Student: What is the target, and where does the binder sit?

Tutor: It is an antitoxin Xre/MbcA/ParS-like toxin-binding domain-containing protein from Microcystis aeruginosa, possibly just one domain of it. The binder, a nanobody, covers a largely hydrophobic helical surface and the neighboring strands. Every structure and binding effect we discuss is a computational prediction, not a measurement.

Student: Here are the sequences, numbered sequentially rather than by an antibody scheme.

Target: MRLNHQVLGLSVNEELVYPAWQFIDGKVLSVLDQVLAVLKEDGAWTQMLFLLTGDIRLEGATPLEKLQKGEIEPVVLAAKCYGSHM

Starting nanobody: QVQLVESGGGPVEAGGSLRLSCAASGRISSSDFMAWFRQAPGKEREFLSVLLWSSGATSIADSVKGRFTMSRDPAKITVYLQMNGLKPEDTAVYYCAAFDIGSGFYSGRSFTVDDWGQGTQVTVSS

Structure prediction before any mutation:
């Protein structure tokens, strides 16, 4: 499942876990792979932090909340801004 | 639900050490991980370390590997961040977080900035 940024996998030592919120009825949340690809230079925990933290670029909502509502483009744009911080 | 209180910050000279604590109150057993993050002025919050509560296994971000270590006291539901060789660029507010993250079909709890404590300020003078 964690192939070329398709899903978010979190590793602690050699233990790999996948946050359950990225799956809906056994399927990966739509277009999550696009967001993870934009953040590919950031570690998985930083990617998780982005997804779960309220963002002023999203009017205070979290990227995950927006993705769950199908609001994909604003999240991709916010991810591009997040990853371009010096 | 889970209330986290960070402590142990303060002023410290470059090259010095600090040990941060994060005590959890309330029910922590719904969380699989505890983590440390920091945020310097004008920057995004940065991941530092994580501890898997079930095993005590830890992972440390490359940027602080060799200087920072994370540990726990399971009897007190407390995690620690030992910071050695501190540098002025380590100046930040340090935050603890807890996650209810499962494998496969386990439900995770929402984790937002509103679930963070006020953090503990670390200021490293040159």
């Amino acid at each position: 499942m964690r192939l070329n940024h398709q899903v978010l996998g979190l590793s602690v030592n050699e233990e790999l876990v996948y946050p359950a919120w990225q799956f809906i009825d056994g399927k990966v949340l739509s277009v999550l792979d696009q967001v993870l690809a934009v953040l590919k230079e950031d570690g998985a925990w930083t990617q998780m932090l982005f997804l779960l933290t309220g963002d002023i670029r999203l009017e205070g909502a979290t990227p995950l909340e927006k993705l769950q509502k199908g609001e994909i483009e604003p999240v991709v744009l916010a991810a591009k801004c997040y990853g371009s911080h010096m | 639900q889970v209330q986290l209180v960070e402590s142990g910050g303060g002023p410290v000279e470059a090259g010095g050490s600090l040990r941060l604590s994060c005590a959890a109150s309330g029910r922590i057993s719904s969380s699989d991980f505890m983590a440390w993050f920091r945020q310097a002025p004008g920057k995004e919050r940065e991941f530092l370390s994580v501890l898997l509560w079930s095993s005590g296994a830890t992972s440390i971000a490359d940027s602080v590997k060799g200087r920072f270590t994370m540990s726990r006291d399971p009897a007190k539901i407390t995690v620690y961040l030992q910071m050695n060789g501190l540098k002025p660029e380590d100046t930040a507010v340090y935050y603890c977080a807890a996650f209810d993250i499962g494998s496969g079909f386990y439900s995770g709890r929402s984790f937002t900035v509103d679930d963070w404590g006020q953090g503990t300020q670390v200021t490293v003078s040159s």

What does F to L at position 33 of the binder do?

Tutor: F33, in CDR1, rests against target V12, V17 and W45. Predicted binding is about the same, so the starting design remains our template, the best design so far. Of those partners, L33 keeps only W45, while binder S59 gains a hydrogen bond to the target's N13 backbone, perhaps offsetting the loss.

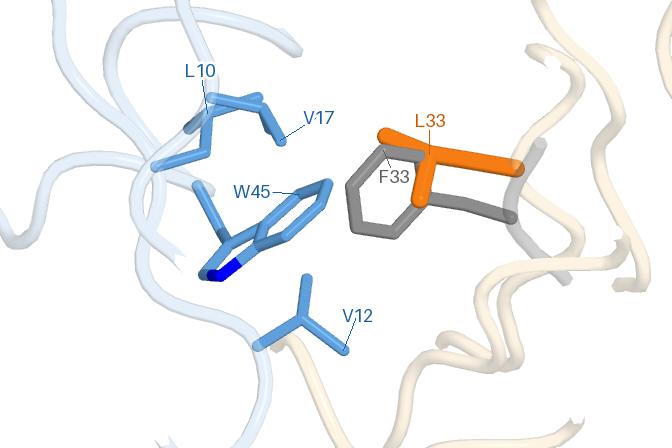
F to L at position 33, with the old side chain gray, the new one orange, and target L10, V12, V17 and W45 blue. These views use one predicted model apiece and draw its polar contacts as dashes; the discussion ignores those that don't recur across predictions.

Student: What about S to Y at position 59, F to R at 99 and Y to F at 106?

Tutor: S59, in CDR2, touches target V12. In CDR3, F99 lies against target W45 and M48, while Y106 has no stable partner. This mutant underperforms in silico and is dropped. It cannot be placed reliably, though burying arginine's charge in a hydrophobic patch is a plausible cost.

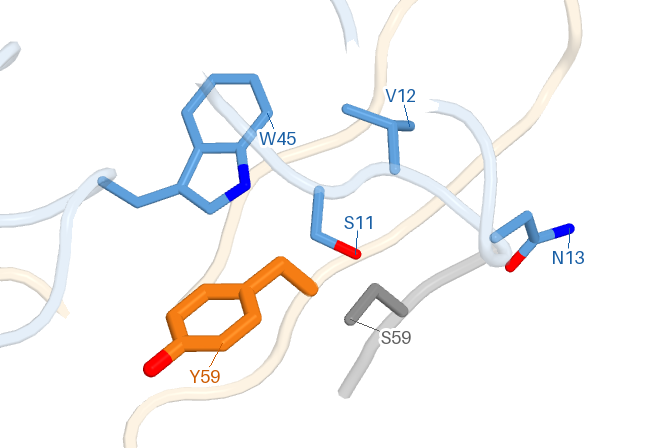
S to Y at position 59, near target S11, V12, N13 and W45.

Student: And A to M at position 57, F to Y at 99 and F to S at 111?

Tutor: A57, in CDR2, grazes target V12, N13 and E15. F99 covers target W45 and M48, and CDR3's F111 covers target L49 and L52. The set is predicted to impair binding, so the template stays. No dependable pose emerges, but serine may leave those leucines uncovered.

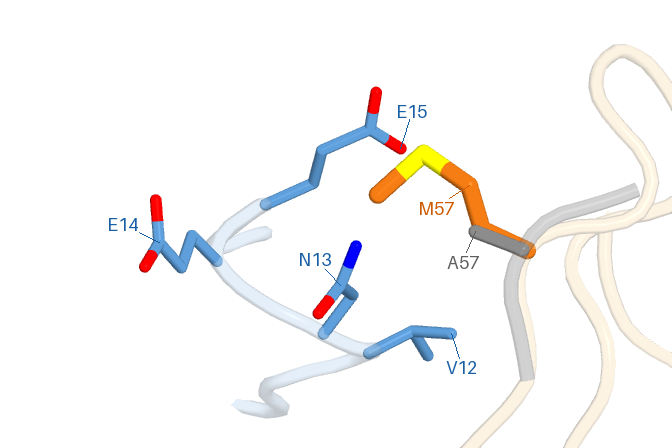
A to M at position 57, overlaid on the earlier pose beside target V12, N13, E14 and E15.

Student: How do G to I at position 104 and F to L at 105 fare?

Tutor: These CDR3 positions have little contact: G104 brushes target A20, and F105 holds nothing steadily. The mutant outperforms the template in silico and replaces it. The pose shifts, with I104 meeting target M48 and hydrogen-bonding through its backbone to target W21. L105 contacts target P19 and pairs backbones with target A20. Some packing elsewhere is lost, but the loop's new anchorage probably outweighs that.

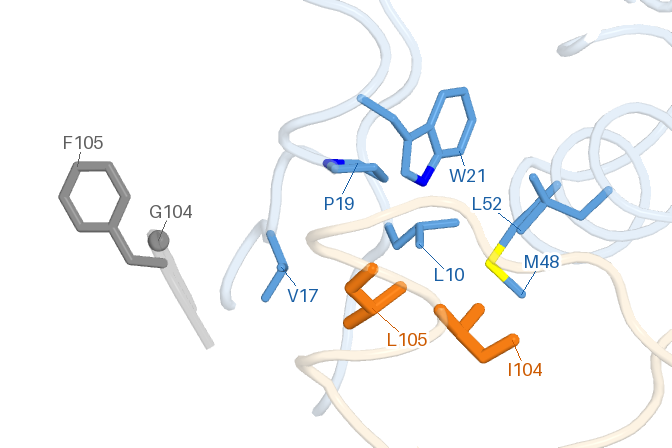
G to I at position 104 and F to L at 105, with the old binder overlaid on the new pose, near target P19, W21 and M48.

Student: What follows from F to Y at position 33, G to L at 102 and F to L at 111?

Tutor: F33 touches target V12 and W45, and CDR3's G102 has no regular partner. F111 meets target M48, L49 and L52, pairing backbones with the latter. These substitutions are predicted to improve binding and are carried forward. Y33 keeps the same partners, L102 stays unengaged, and L111 loses only M48. Binder V50 regains target V12, and binder S110 hydrogen-bonds to target E65, so the benefit may be indirect.

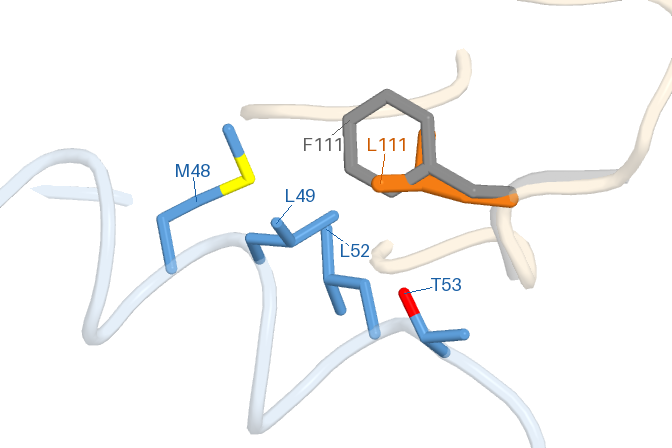
F to L at position 111, beside target M48, L49, L52 and T53.

Student: What about I to L at position 104, S to G at 107 and S to I at 110?

Tutor: Within CDR3, I104's backbone bonds to target W21, S107 skims that same residue, and S110 bonds to target E65. The mutant underperforms badly in silico and is discarded. Yet L104 keeps its bond and meets target W45 and M48, while I110 trades E65 for target L49 and L52. The contacts do not explain so large a drop.

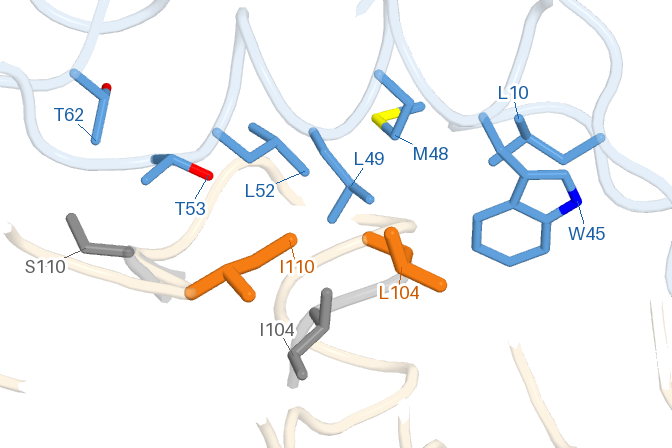
I to L at position 104 and S to I at 110, near target W45, M48, L49 and L52.

Student: And Y to W at position 33, Y to F at 106 and L to F at 111?

Tutor: Y33 sits on target V12 and W45, Y106 grazes target A20 and W21, and L111 contacts target L49 and L52. Predicted binding is impaired, and the template stands. W33 keeps the same partners, F106 settles against target A20, and F111 adds target M48. However, binder V50, F99 and S110 lose contacts, suggesting that bulkier rings disturb the surrounding fit.

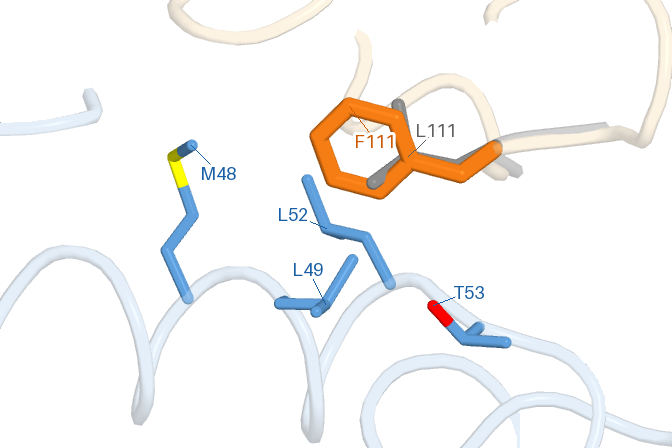
L to F at position 111, beside target M48, L49, L52 and T53.

Student: What happens with F to L at position 99, L to Y at 105 and Y to K at 106?

Tutor: F99 covers target W45 and M48, while L105 and Y106 only skim the area around target A20 in this template. The mutant performs about equally in silico and is not adopted. Y105 lies along target V17 through A20 and pairs backbones with target A20 and W21. L99 loses M48, so gains and losses may cancel.

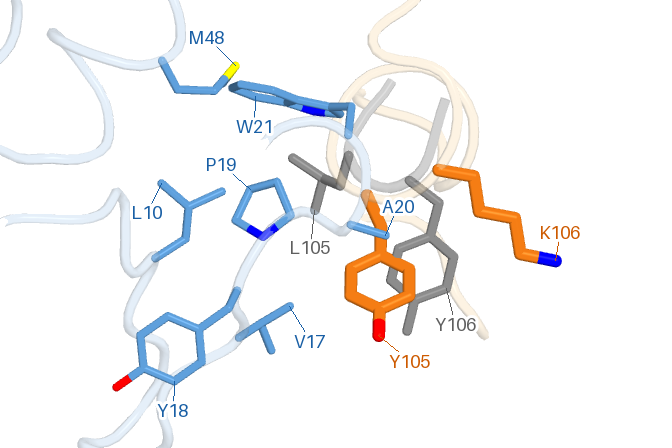
L to Y at position 105 and Y to K at 106, near target V17 through W21.

Student: And I to T at position 101 alone?

Tutor: I101, in CDR3, has by now no lasting target contact. This mutant outperforms the template in silico and takes its place. T101 has no lasting contact either, and binder S110 loses its bond to target E65, so the interface offers no explanation. A smaller, more polar residue may simply suit an unengaged position.

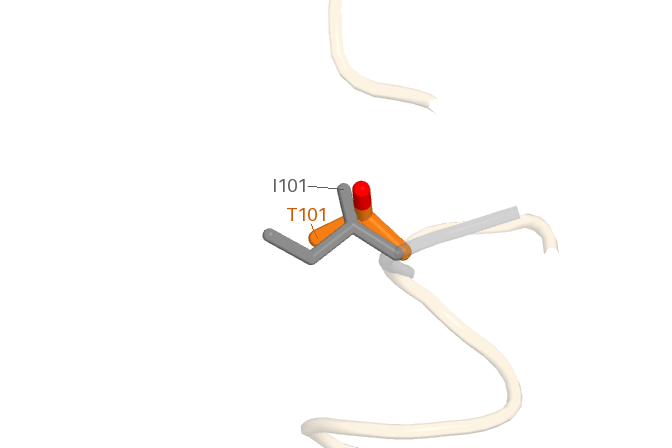
I to T at position 101, with no target residue close enough to draw.

Student: What about Y to F at position 33 with F to Y at 99?

Tutor: Both rings touch target W45, with Y33 also on target V12 and F99 on target M48. The pair is predicted to impair binding severely and is dropped. The new rings keep those partners, leaving the cause unclear. Possibly a hydroxyl at 99 is costly to bury.

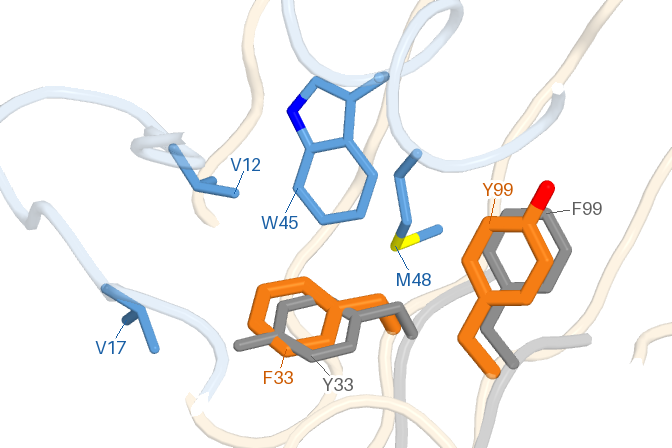
Y to F at position 33 and F to Y at 99, near target V12, V17, W45 and M48.

Student: Suppose Y to F at position 33 comes with I to Y at 104?

Tutor: Y33 contacts target V12 and W45. I104 now nestles against target W45, M48 and L52, its backbone bonded to target W21. The mutant underperforms by a wide margin in silico, so the template stays. Y104 keeps the bond and L52 but loses W45 and M48, suggesting that its ring fits poorly. F33, shared with the previous mutant, may also contribute.

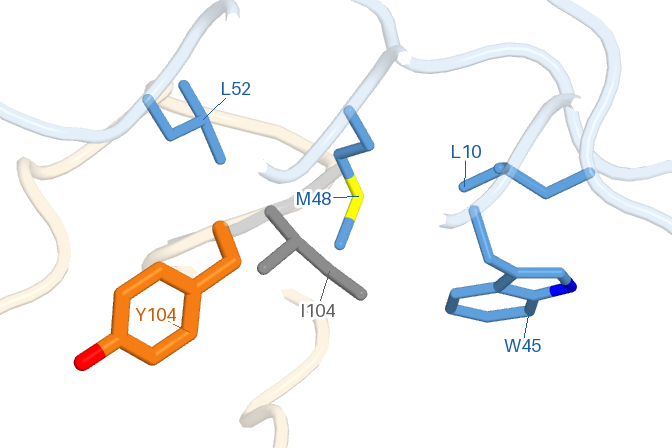
I to Y at position 104, among target L10, W45, M48 and L52.

Student: And I to Y at position 104, Y to L at 106 and R to M at 109?

Tutor: I104 fills that same patch, Y106 brushes target A20 and W21, and CDR3's R109 brushes target L52. Computed binding is greatly impaired, and nothing is kept. Without a trustworthy pose, tyrosine at 104 is only a suspect.

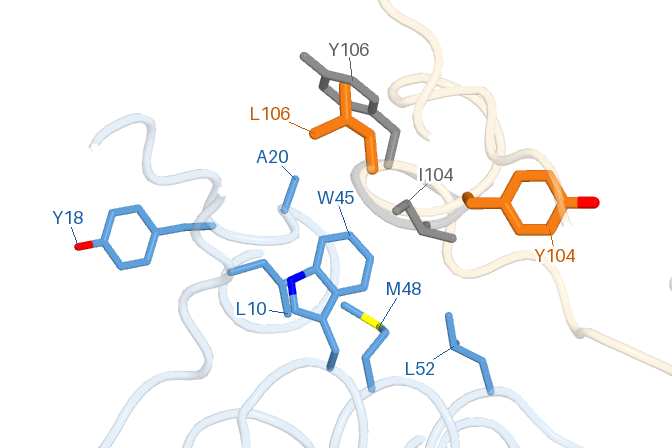
I to Y at position 104 and Y to L at 106, near target A20, W45, M48 and L52.

Student: How about S to Y at position 59 with I to N at 104?

Tutor: S59 hydrogen-bonds to the target's N13 backbone, and I104 contacts target W21, W45, M48 and L52. In silico, this mutant underperforms heavily and is set aside. Its placement is uncertain, but tyrosine may crowd serine's spot, and asparagine seems too polar to replace isoleucine.

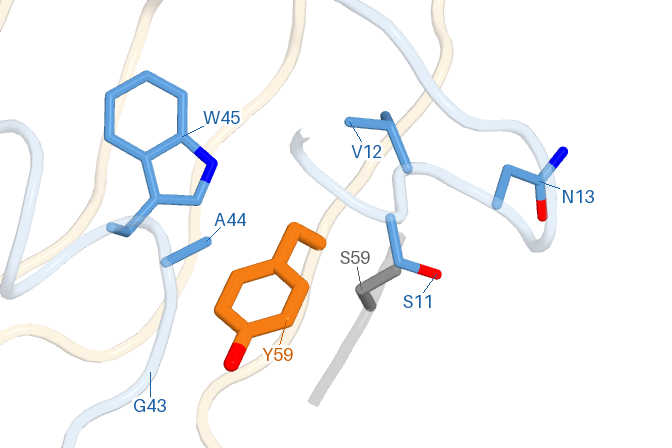
S to Y at position 59, near target V12, N13, A44 and W45.

Student: What of F to W at position 99, G to I at 108 and L to M at 111?

Tutor: F99 covers target W45 and M48, CDR3's G108 grazes target W21, L52 and L64, and L111 holds target L52. The combination is predicted to impair binding sharply, leaving the template unchanged. No reliable pose results. Tryptophan may be too large, or the loop may need glycine's flexibility.

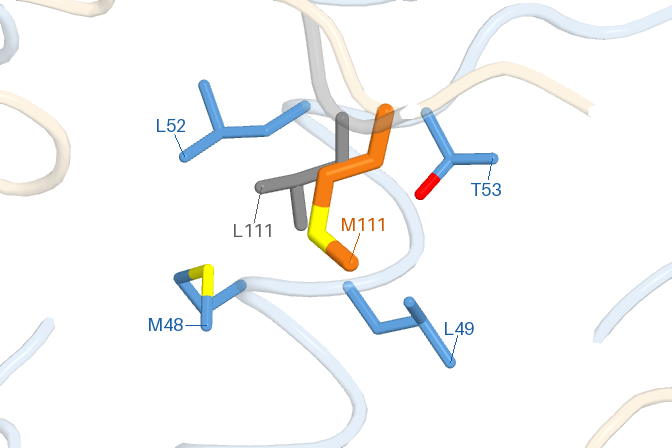
L to M at position 111, beside target M48, L49, L52 and T53.

Student: And S to N at position 103, L to V at 105 and S to G at 110?

Tutor: S103, in CDR3, skims target W21, and S110 lightly touches target L52, G54, T62 and E65. L105 contacts target V17 and P19 and pairs backbones with target A20. The mutant outperforms in silico and becomes the template. V105 keeps only the backbone bond, while N103 and G110 remain peripheral. Binder L111 regains target L49, and framework E44 gains a backbone bond with target H85 and packing against target M86. The revised loop may let the whole nanobody seat better, though no single substitution can be credited.

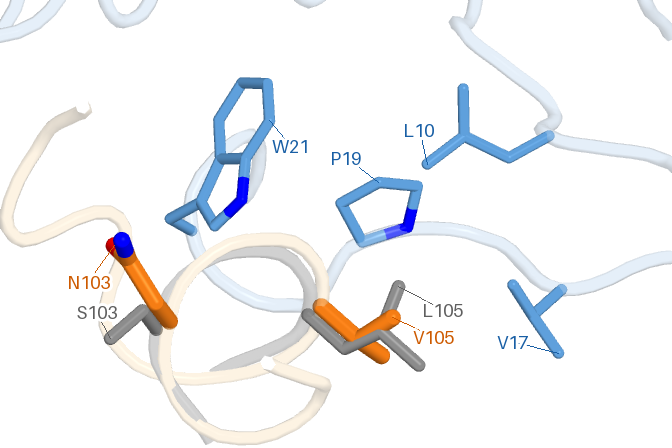
L to V at position 105 and S to N at 103, near target V17, P19 and W21.

Student: What do Y to H at position 33, Y to M at 106 and G to I at 108 do?

Tutor: Y33 rests on target V12 and W45, while Y106 and G108 make glancing contacts around target W21. Binding is predicted to be strongly impaired, so the template holds. H33 loses V12, I108 has no steady partner, and binder E44 loses target H85. Reduced packing or a stiffer loop could be responsible.

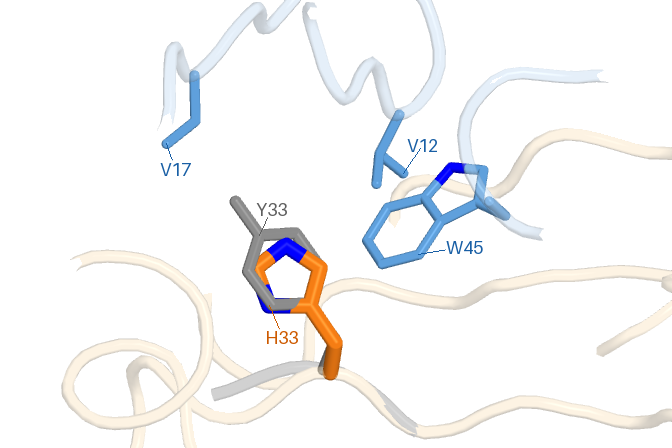
Y to H at position 33, beside target V12, V17 and W45.

Student: And F to M at position 99, N to L at 103 and I to N at 104?

Tutor: F99 and I104 share target W45 and M48, I104 also holds target L52 and W21, and N103 grazes that W21. This mutant underperforms severely in silico and is dropped. M99 loses M48, L103 is unengaged, and N104 retains only faint contacts. New backbone bonds from binder V105 and Y106 to target W21 apparently cannot replace the hydrophobic packing.

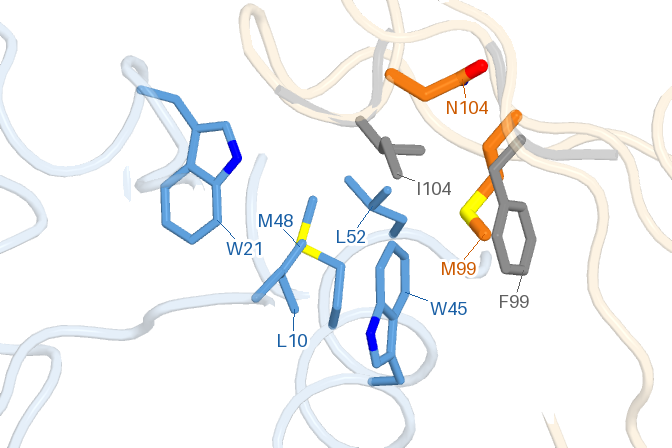
I to N at position 104 and F to M at 99, near target W21, W45, M48 and L52.

Student: What about I to W at position 104 alone?

Tutor: I104 sits against target W45, M48 and L52, with its backbone bond to target W21. The substitution is predicted to impair binding greatly and is not kept. W104 retains the bond and W45, but leaves M48 and L52 for target L10, V17 and P19. Binder E44 also loses target H85 and M86. The large ring probably cannot fit isoleucine's space and unsettles the wider interface.

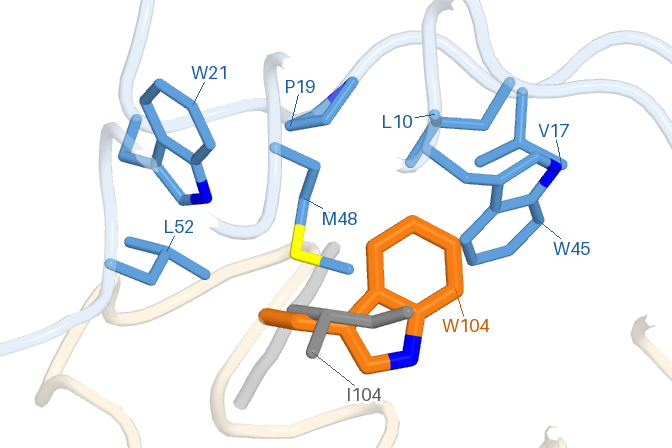
I to W at position 104, among target L10, V17, P19, W21, W45, M48 and L52.

Student: Which design is best overall?

Tutor: The current template, which far outperforms the start in silico and has a confidently predicted interface. It carries Y33, T101, L102, N103, I104, V105, G110 and L111.

Its sequence is: QVQLVESGGGPVEAGGSLRLSCAASGRISSSDYMAWFRQAPGKEREFLSVLLWSSGATSIADSVKGRFTMSRDPAKITVYLQMNGLKPEDTAVYYCAAFDTLNIVYSGRGLTVDDWGQGTQVTVSS

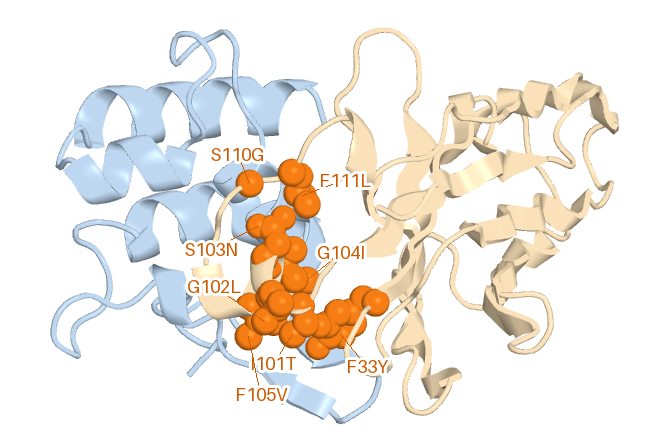
The final complex, with the target pale blue, the binder pale orange and side chains that differ from the start as orange spheres.

Student: So what does this target want from a binder?

Tutor: The predictions favor closely fitted hydrophobic cover over target W45, M48, L49 and L52. That comes from phenylalanine at binder position 99, isoleucine at 104 and leucine at 111, supported by framework F37, F47 and W116. Binder Y33 and V50 bridge target V12 and W45.

Around this core, they favor backbone hydrogen bonds from binder 104, 105 and 111 to target W21, A20 and L52, respectively, and a compact valine suffices at 105. A small serine at 59 bonds to target N13, while the binder's acidic E44 forms a salt bridge with target R57 and contacts target H85 and M86.

The clearest thing to avoid is tryptophan at 104. Tyrosine or asparagine there, tyrosine at 59, arginine, tyrosine or tryptophan at 99, and isoleucine at 108 also look unfavorable, though they appear only alongside other substitutions. Extra bulk and extra contacts do not by themselves improve predicted binding.